# Side-chain substitutions in a minibinder against a Bacillota Nudix hydrolase domain

A surface that mixes charged side chains with small hydrophobic ones sets a binder two tasks at once: covering the nonpolar groups, and leaving the neighbouring polar groups with either partners or water. The site studied here, on a Nudix hydrolase domain-containing protein from Bacillota, posed that problem across a helix, strands and loops, including the C-terminal tail. All structures and outcomes below were computed, and none reflects a measured affinity.

Target sequence: MQRVDVVYALIYDSEKDKILMVHNVEQNVWSLPGGAVEKGETLEQALVREVKEETGLNAVTGGLVAINEKFFEKQGNHALLFTFQANVVTGKLGAEDEGEISAIEWVDRKIANERFPFYDGGFEPLLEVAIPYKFQPETK

Starting minibinder, 76 residues: MKFKKAIEVDLEGKTSVLVDEDDNEYPVVAQEIIDRGYNFYEVTVEVEGVEYLLYQVVFEEDGKSFAVVMNVQRLN

Folding the sequences together gives this model.
């Protein structure tokens, strides 16, 4: 099996209690913004790129809120899926990949859980915990 | 010291001013830059006689570039 790393961005508006979700045209599914880590990327680089491509927002990683592991046996992939808090820095909503993303919506927790029933116990536990993620530059 | 961002950043990631968590500004006197791709840079800077290794990502807003500092390590 080939290792595949995947990142998801949990962009949460705490004032309105809303989660940002995207609709993928080809698979006709809603998910968090995110995707596969490309060769040579760190997890943070992949998250920044995917959020920009799918939502138009410039965001950075906060803490890590979930790790999921899955075998996609038909594809021969061993996936690790990293879900991060994502903190919006600047930008306006608008997918750069309009051929892949048909909608970007802020939704409440109930709708988020209905659309993306990926996390055991739903999205609620992910809003309550984070652990540090840091890329470690090499020291001289 | 905890730098949160850099302002007056050029297209090659060169940083002129660092900003700390209290919004104090610090001119950068000397620096070395390593391009890590995807607008991420490792920047070794000297500020007030102290060397820091920064990991930063550059964004653009209203035609001006700035950076968010994602990690800081003091070197001396």
């Amino acid at each position: 099996m080939q290792r595949v790393d995947v990142v998801y961005a949990l962009i949460y508006d705490s004032e309105k209690d809303k989660i940002l979700m995207v609709h993928n045209v080809e698979q006709n599914v809603w998910s968090l913004p995110g995707g596969a880590v490309e060769k040579g990327e760190t997890l943070e680089q992949a998250l920044v790129r995917e959020v920009k491509e799918e939502t138009g927002l410039n965001a950075v990683t906060g803490g890590l809120v979930a790790i999921n592991e899955k075998f996609f046996e038909k594809q021969g992939n061993h996936a690790l899926l990293f879900t991060f808090q994502a903190n919006v820095v600047t930008g306006k909503l608008g997918a750069e990949d309009e051929g892949e993303i048909s909608a970007i919506e802020w939704v409440d927790r109930k709708i988020a859980n209905e659309r993306f029933p990926f996390y055991d116990g739903g999205f609620e536990p992910l809003l309550e915990v984070a652990i540090p993620y840091k890329f470690q530059p090499e020291t001289k | 010291m905890k730098f949160k961002k850099a302002i007056e950043v050029d297209l090659e990631g060169k940083t002129s001013v660092l900003v700390d968590e209290d919004d104090n500004e610090y001119p950068v006197v000397a620096q070395e830059i390593i391009d890590r791709g995807y607008n991420f840079y490792e920047v070794t800077v000297e500020v007030e006689g102290v060397e820091y290794l920064l990991y930063q990502v550059v964004f653009e807003e209203d035609g001006k570039s700035f950076a968010v500092v994602m990690n800081v390590q003091r070197l001396n």

The starting design met the target mainly with four of its β-strands. Each variant carried one substitution and was compared with the template, meaning the best design up to that point.

## R36S

Shortening the binder's Arg36 to serine was predicted to destabilize the complex strongly. In the template, this strand residue hydrogen-bonded through its backbone to Gln45 on the target's helix, whereas the variant could not be placed reliably. Serine has the same backbone groups, so that bond alone does not explain the loss.

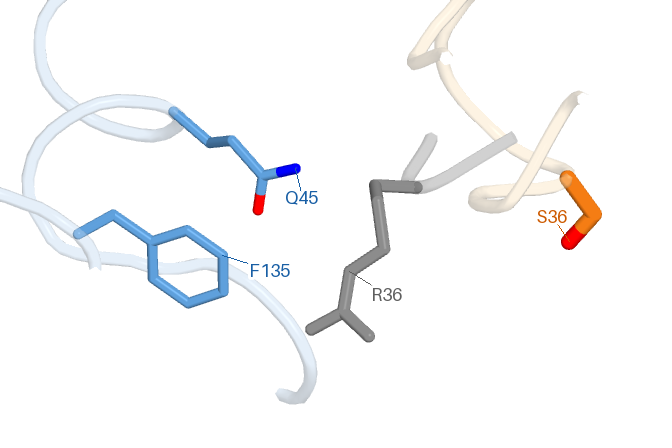
R36S overlaid on the template's pose near target Gln45 and Phe135, with the old side chain in gray, the new one in orange and target residues in blue. In every panel, a dashed line is a polar contact in that particular model; only those that persist from model to model count as bonds in the text.

## L53K

Lysine in place of the binder's Leu53 was predicted to destabilize the complex severely. The leucine had rested against Pro137 in the target's tail, and no dependable binding mode emerged without it. A proline ring offers a nonpolar surface, which probably suited a branched hydrocarbon better than a flexible, charged chain.

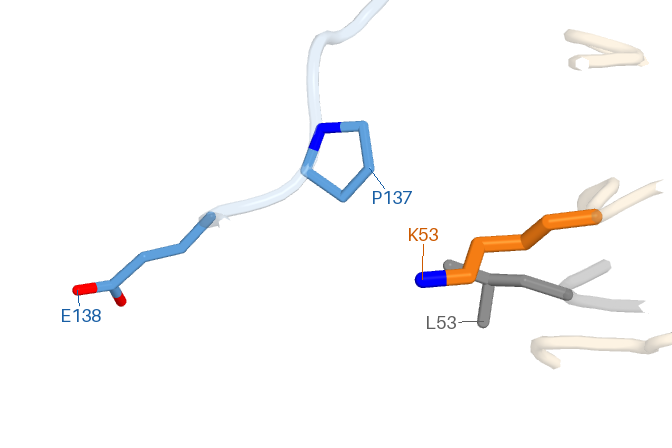
L53K beside target Pro137 and Glu138.

## M70K

M70K left the predicted stability essentially unchanged, and the template was kept. The binder's Met70 had touched target Glu44 and Val60 and made a backbone hydrogen bond to Lys134. Lysine kept the side-chain contacts and added a salt bridge to Glu44 and a hydrogen bond to the backbone of target Thr61. However, the bond to Lys134 disappeared, as did one from binder Asn71 to the backbone of target Phe135. The gains and losses may have cancelled.

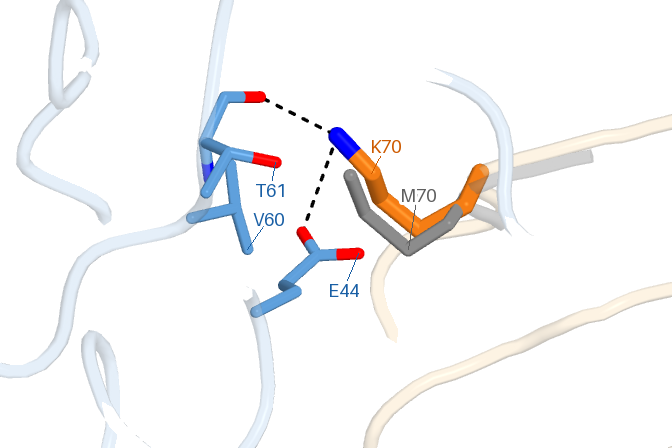
M70K with target Glu44, Val60 and Thr61.

## M70F

Phenylalanine at the same binder position was predicted to destabilize the complex greatly. Methionine's contacts with target Glu44 and Val60 gave way to an uncertain pose. Since lysine had been tolerated, the position seemed to accept a slender, flexible chain more readily than a rigid ring.

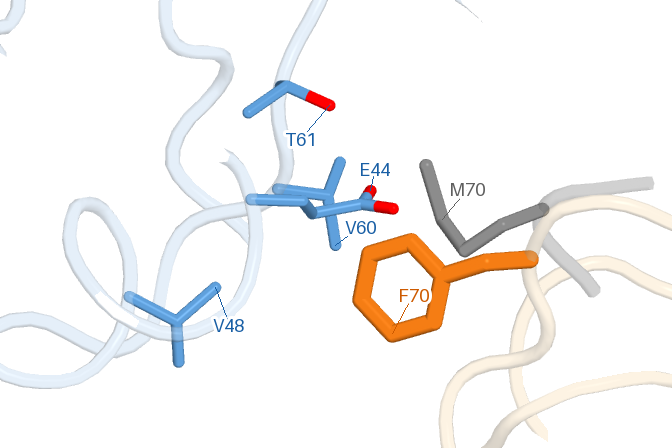
M70F among target Glu44, Val48, Val60 and Thr61.

## L53N

A large predicted destabilization followed the exchange of binder Leu53 for asparagine. The variant had no well-defined pose to replace the one in which leucine covered target Pro137. A neutral amide had now fared as poorly as lysine, which pointed to the loss of hydrophobic contact as the shared cause.

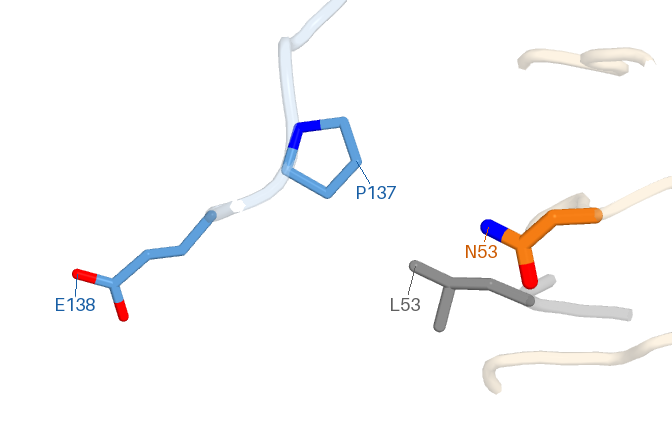
L53N next to target Pro137 and Glu138.

## M70E

Turning the binder's Met70 into glutamate was predicted to destabilize the complex, though less severely than phenylalanine. Its position on the target could not be modelled with confidence. Methionine had lain against target Glu44, so a carboxylate here would plausibly have been repelled by the same group that paired with lysine.

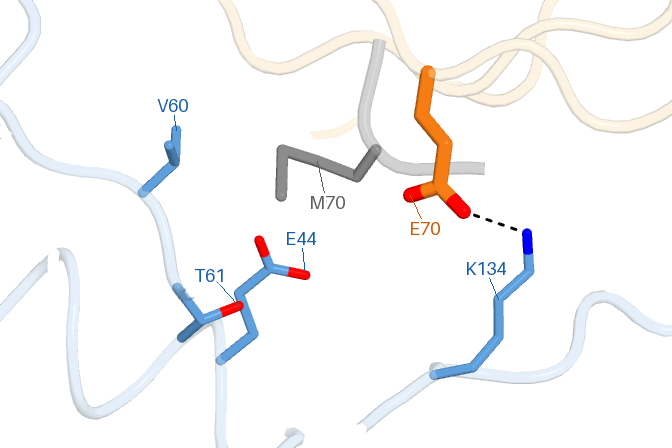
M70E with target Glu44, Val60, Thr61 and Lys134.

## E32D

With aspartate replacing the binder's Glu32, predicted stability stayed about level, and the substitution was not adopted. Glutamate had formed a salt bridge with Lys140 at the end of the target's tail. The shorter aspartate made no persistent target contact, and binder Met70 also lost touch with target Glu44. The salt bridge therefore appeared dispensable, at least while the position remained acidic.

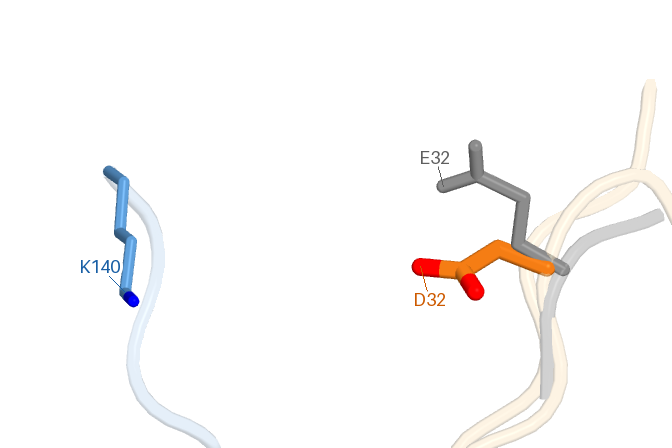
E32D and target Lys140.

## F40L

Substituting leucine for the binder's Phe40 was predicted to destabilize the complex markedly. The phenyl ring had lain across Glu44, Gln45 and Val48 of the target's helix, but the leucine variant had no reliable placement. Hydrophobicity alone seemed insufficient, and the broad, flat ring may have been needed to span those side chains.

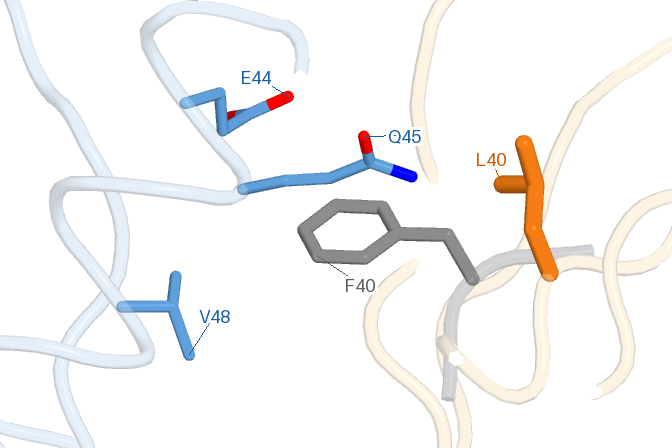
F40L overlaid on the template's pose, with target Glu44, Gln45 and Val48.

## E61K

The charge reversal E61K was predicted to destabilize the complex by a wide margin. The binder's Glu61 had hydrogen-bonded to Thr90 on a target strand, and with lysine the binding mode became uncertain. A carboxylate accepts hydrogen bonds while an ammonium group only donates them, so the loss of an acceptor was one likely cause.

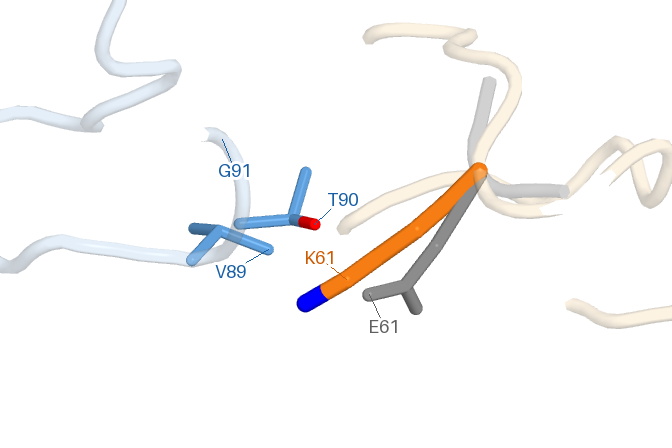
E61K superposed on the template's pose beside target Val89, Thr90 and Gly91.

## G37H

Histidine in place of the binder's Gly37 was predicted to be strongly destabilizing. Like its neighbour Arg36, the glycine had made a backbone hydrogen bond to target Gln45. The variant gave no trustworthy pose, and the contacts showed no obvious reason. Glycine permits backbone angles that other residues resist, so the substitution may have disturbed the binder's own shape.

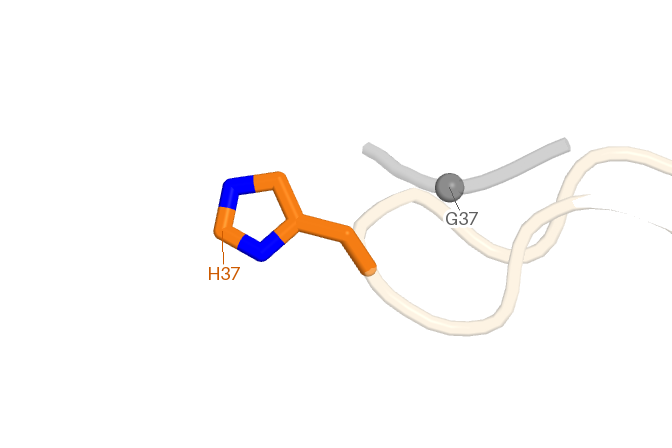
G37H overlaid on the template's pose, with no target residue near enough to be drawn.

## R36F

Phenylalanine at binder position 36 was predicted to destabilize the complex heavily. The arginine's backbone bond to target Gln45 was again succeeded by an unresolved binding mode. Neither a small polar residue nor a large aromatic one had substituted for it. Its charge or reach may have mattered, although the contacts did not show how.

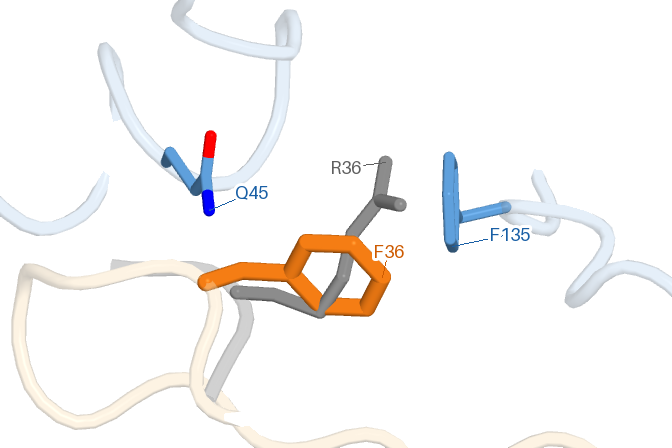
R36F superposed on the template's pose near target Gln45 and Phe135.

## E42Q

Converting the binder's Glu42 to glutamine was predicted to destabilize the complex sharply. Glutamate had lain against target Pro137, and the variant lacked a credible pose. The two side chains are nearly the same size, so this contact did not account for the result. The negative charge may have served some role within the binder.

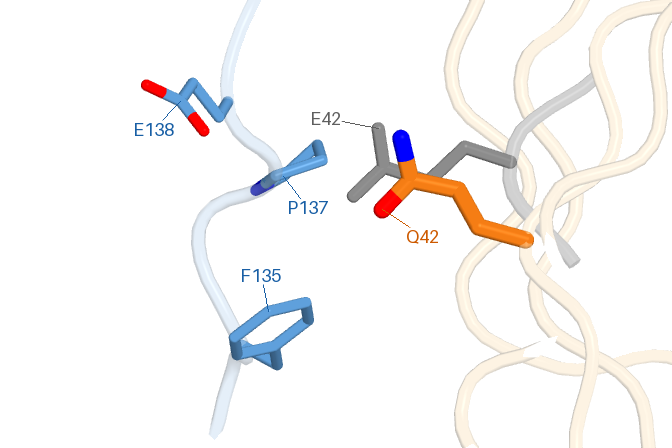
E42Q with target Phe135, Pro137 and Glu138.

## Q73L

Replacing the binder's Gln73 with leucine was predicted to stabilize the complex, and this variant became the template. Glutamine had only grazed target Thr139. Leucine settled against Pro137, while binder Leu75 gained a contact with Thr139. The improvement probably came from extending nonpolar cover along the target's tail, in keeping with the preference seen at position 53.

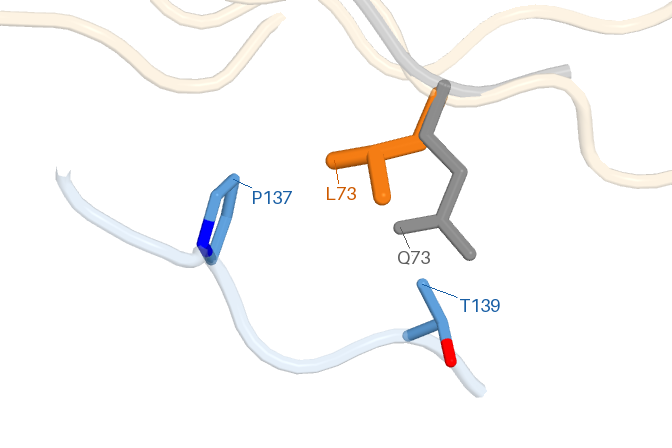
Q73L beside target Pro137 and Thr139.

## Y38R

Arginine in place of Tyr38, in a binder loop, was predicted to stabilize the complex, and it joined Leu73 in the template. Tyrosine had leaned on target Glu41 and Gln45. Arginine preserved those contacts, formed salt bridges with the target's Glu38 and Glu41, and reached target Arg49. That last contact brought like charges close together, but pairing with the acidic loop apparently outweighed the repulsion.

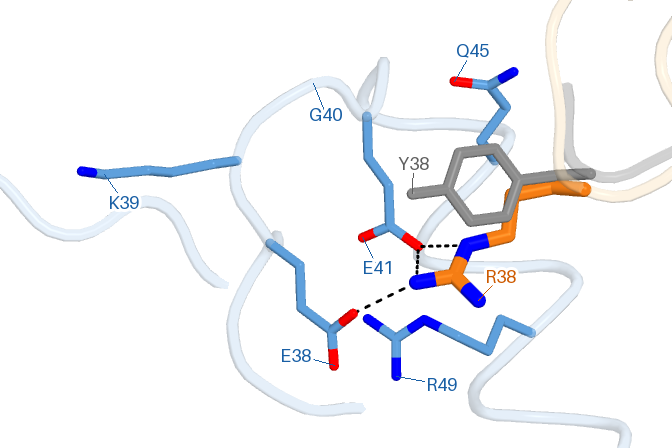
Y38R among target Glu38, Glu41, Gln45 and Arg49.

## F59Y

Adding a hydroxyl to the binder's Phe59 was predicted to destabilize the complex greatly. In the current template, the ring contacted target Val48, Asn58, Val60 and Val89. Tyrosine retained Asn58 and Val89 and hydrogen-bonded to the backbone of target Ala59, but it lost Val48 and Val60. Binder Arg38 also stopped resting against target Glu41. Satisfying the hydroxyl may have shifted the ring off the valines, at a cost the new bond could not repay.

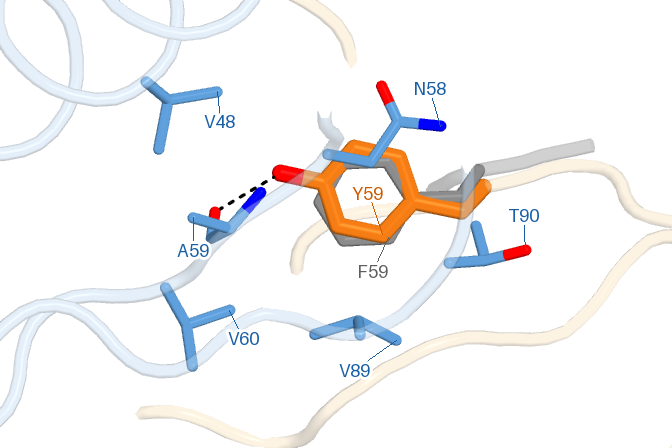
F59Y with target Val48, Asn58, Ala59, Val60, Val89 and Thr90.

## M70R

M70R was predicted to stabilize the complex and was carried forward alongside Leu73 and Arg38. By this stage the binder's Met70 touched target Val60 and kept its backbone bond to Lys134. Arginine held both, lay against target Glu44 in a salt bridge, and hydrogen-bonded to both the backbone and the side chain of target Thr61. Binder Val68 lost its contact with Val60.

Arginine offers a flexible stem like lysine's, but its guanidinium can donate hydrogen bonds over a wider span. That, and the retained bond to Lys134, may explain why it helped where lysine had not, although the two were tested on different templates.

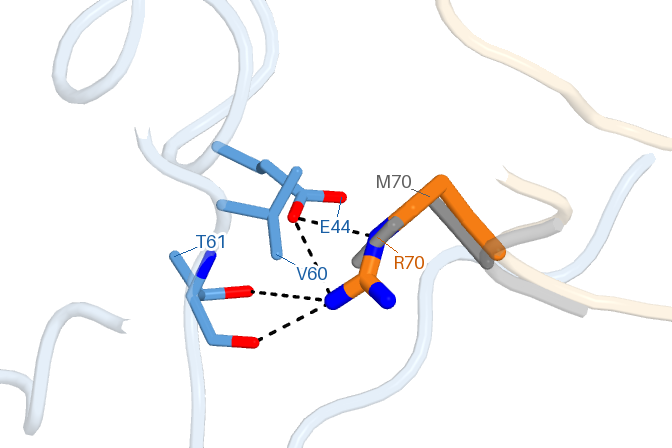
M70R with target Glu44, Val60 and Thr61.

## E32L

Leucine at binder position 32 was predicted to destabilize the complex severely. It removed glutamate's salt bridge to target Lys140, and the variant could not be positioned with any certainty. Aspartate had given up that bridge at no clear cost on an earlier template, so the more likely problem was the loss of negative charge or polarity at this position.

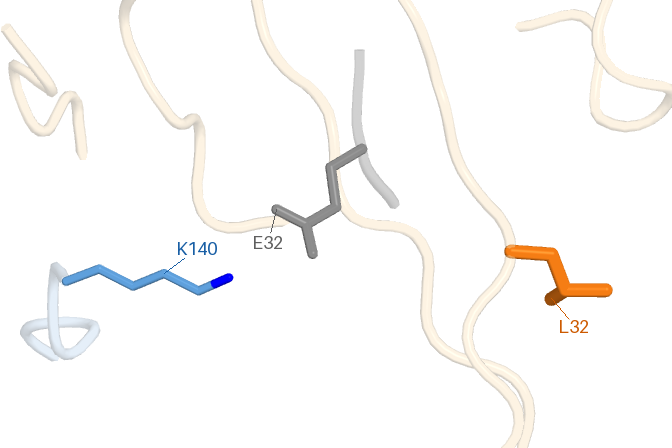
E32L overlaid on the template's pose near target Lys140.

## R38F

Exchanging the binder's Arg38 for phenylalanine was predicted to destabilize the complex substantially, and arginine was retained. The ring touched target Glu41 and Gln45, much as the original tyrosine had. It lost the salt bridges to target Glu38 and Glu41 and the contact with Arg49. Both aromatic residues thus trailed arginine, supporting the inference that charge pairing mattered here.

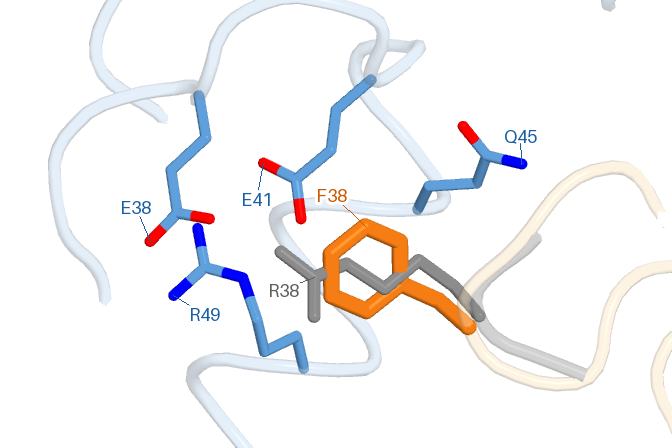
R38F with target Glu38, Glu41, Gln45 and Arg49.

## The resulting design

The best design combined Q73L, Y38R and M70R. It was predicted to form a far more stable complex than the starting minibinder, and its interface was modelled with confidence.

Final sequence: MKFKKAIEVDLEGKTSVLVDEDDNEYPVVAQEIIDRGRNFYEVTVEVEGVEYLLYQVVFEEDGKSFAVVRNVLRLN

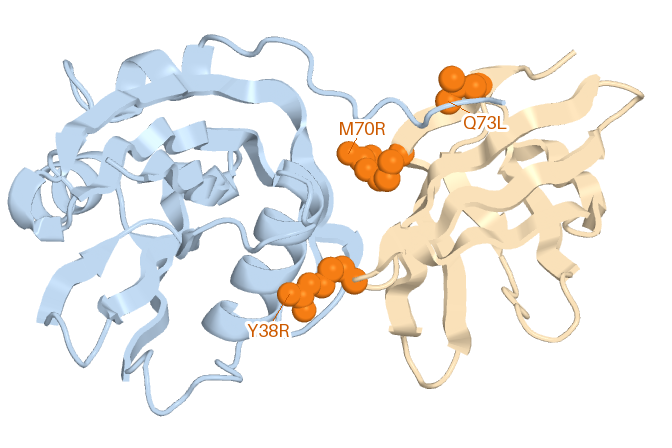
The whole final complex, with the target in pale blue, the binder in pale orange and the side chains that differ from the start as orange spheres.

## What the predictions favor at this site

The predictions favored a hydrophobic centre on the binder, with Phe40 across the target's helix and Phe59 against target Val48, Val60 and Val89, supported by binder Phe66 and Val68 at Val89. The target's tail called for nonpolar cover too, supplied by binder Leu53, Tyr55, Leu73 and Leu75 over Phe135, Pro137 and Thr139. Leucine at 40, tyrosine at 59 and polar residues at 53 were all strongly disfavored.

The target's acidic groups were best met with arginine, at binder position 38 for Glu38 and Glu41, and at 70 for Glu44 and nearby Thr61. The models argued against aromatic rings at either position and against glutamate at 70.

Elsewhere, they favored keeping binder Glu61 opposite target Thr90, Arg36 and Gly37 beside target Gln45, an acidic residue at 32, and Glu42, even though the last made no steady target contact in the final model. A new hydrogen bond or salt bridge was no guarantee of improvement, and the predicted gains came when new contacts were added while most existing ones survived.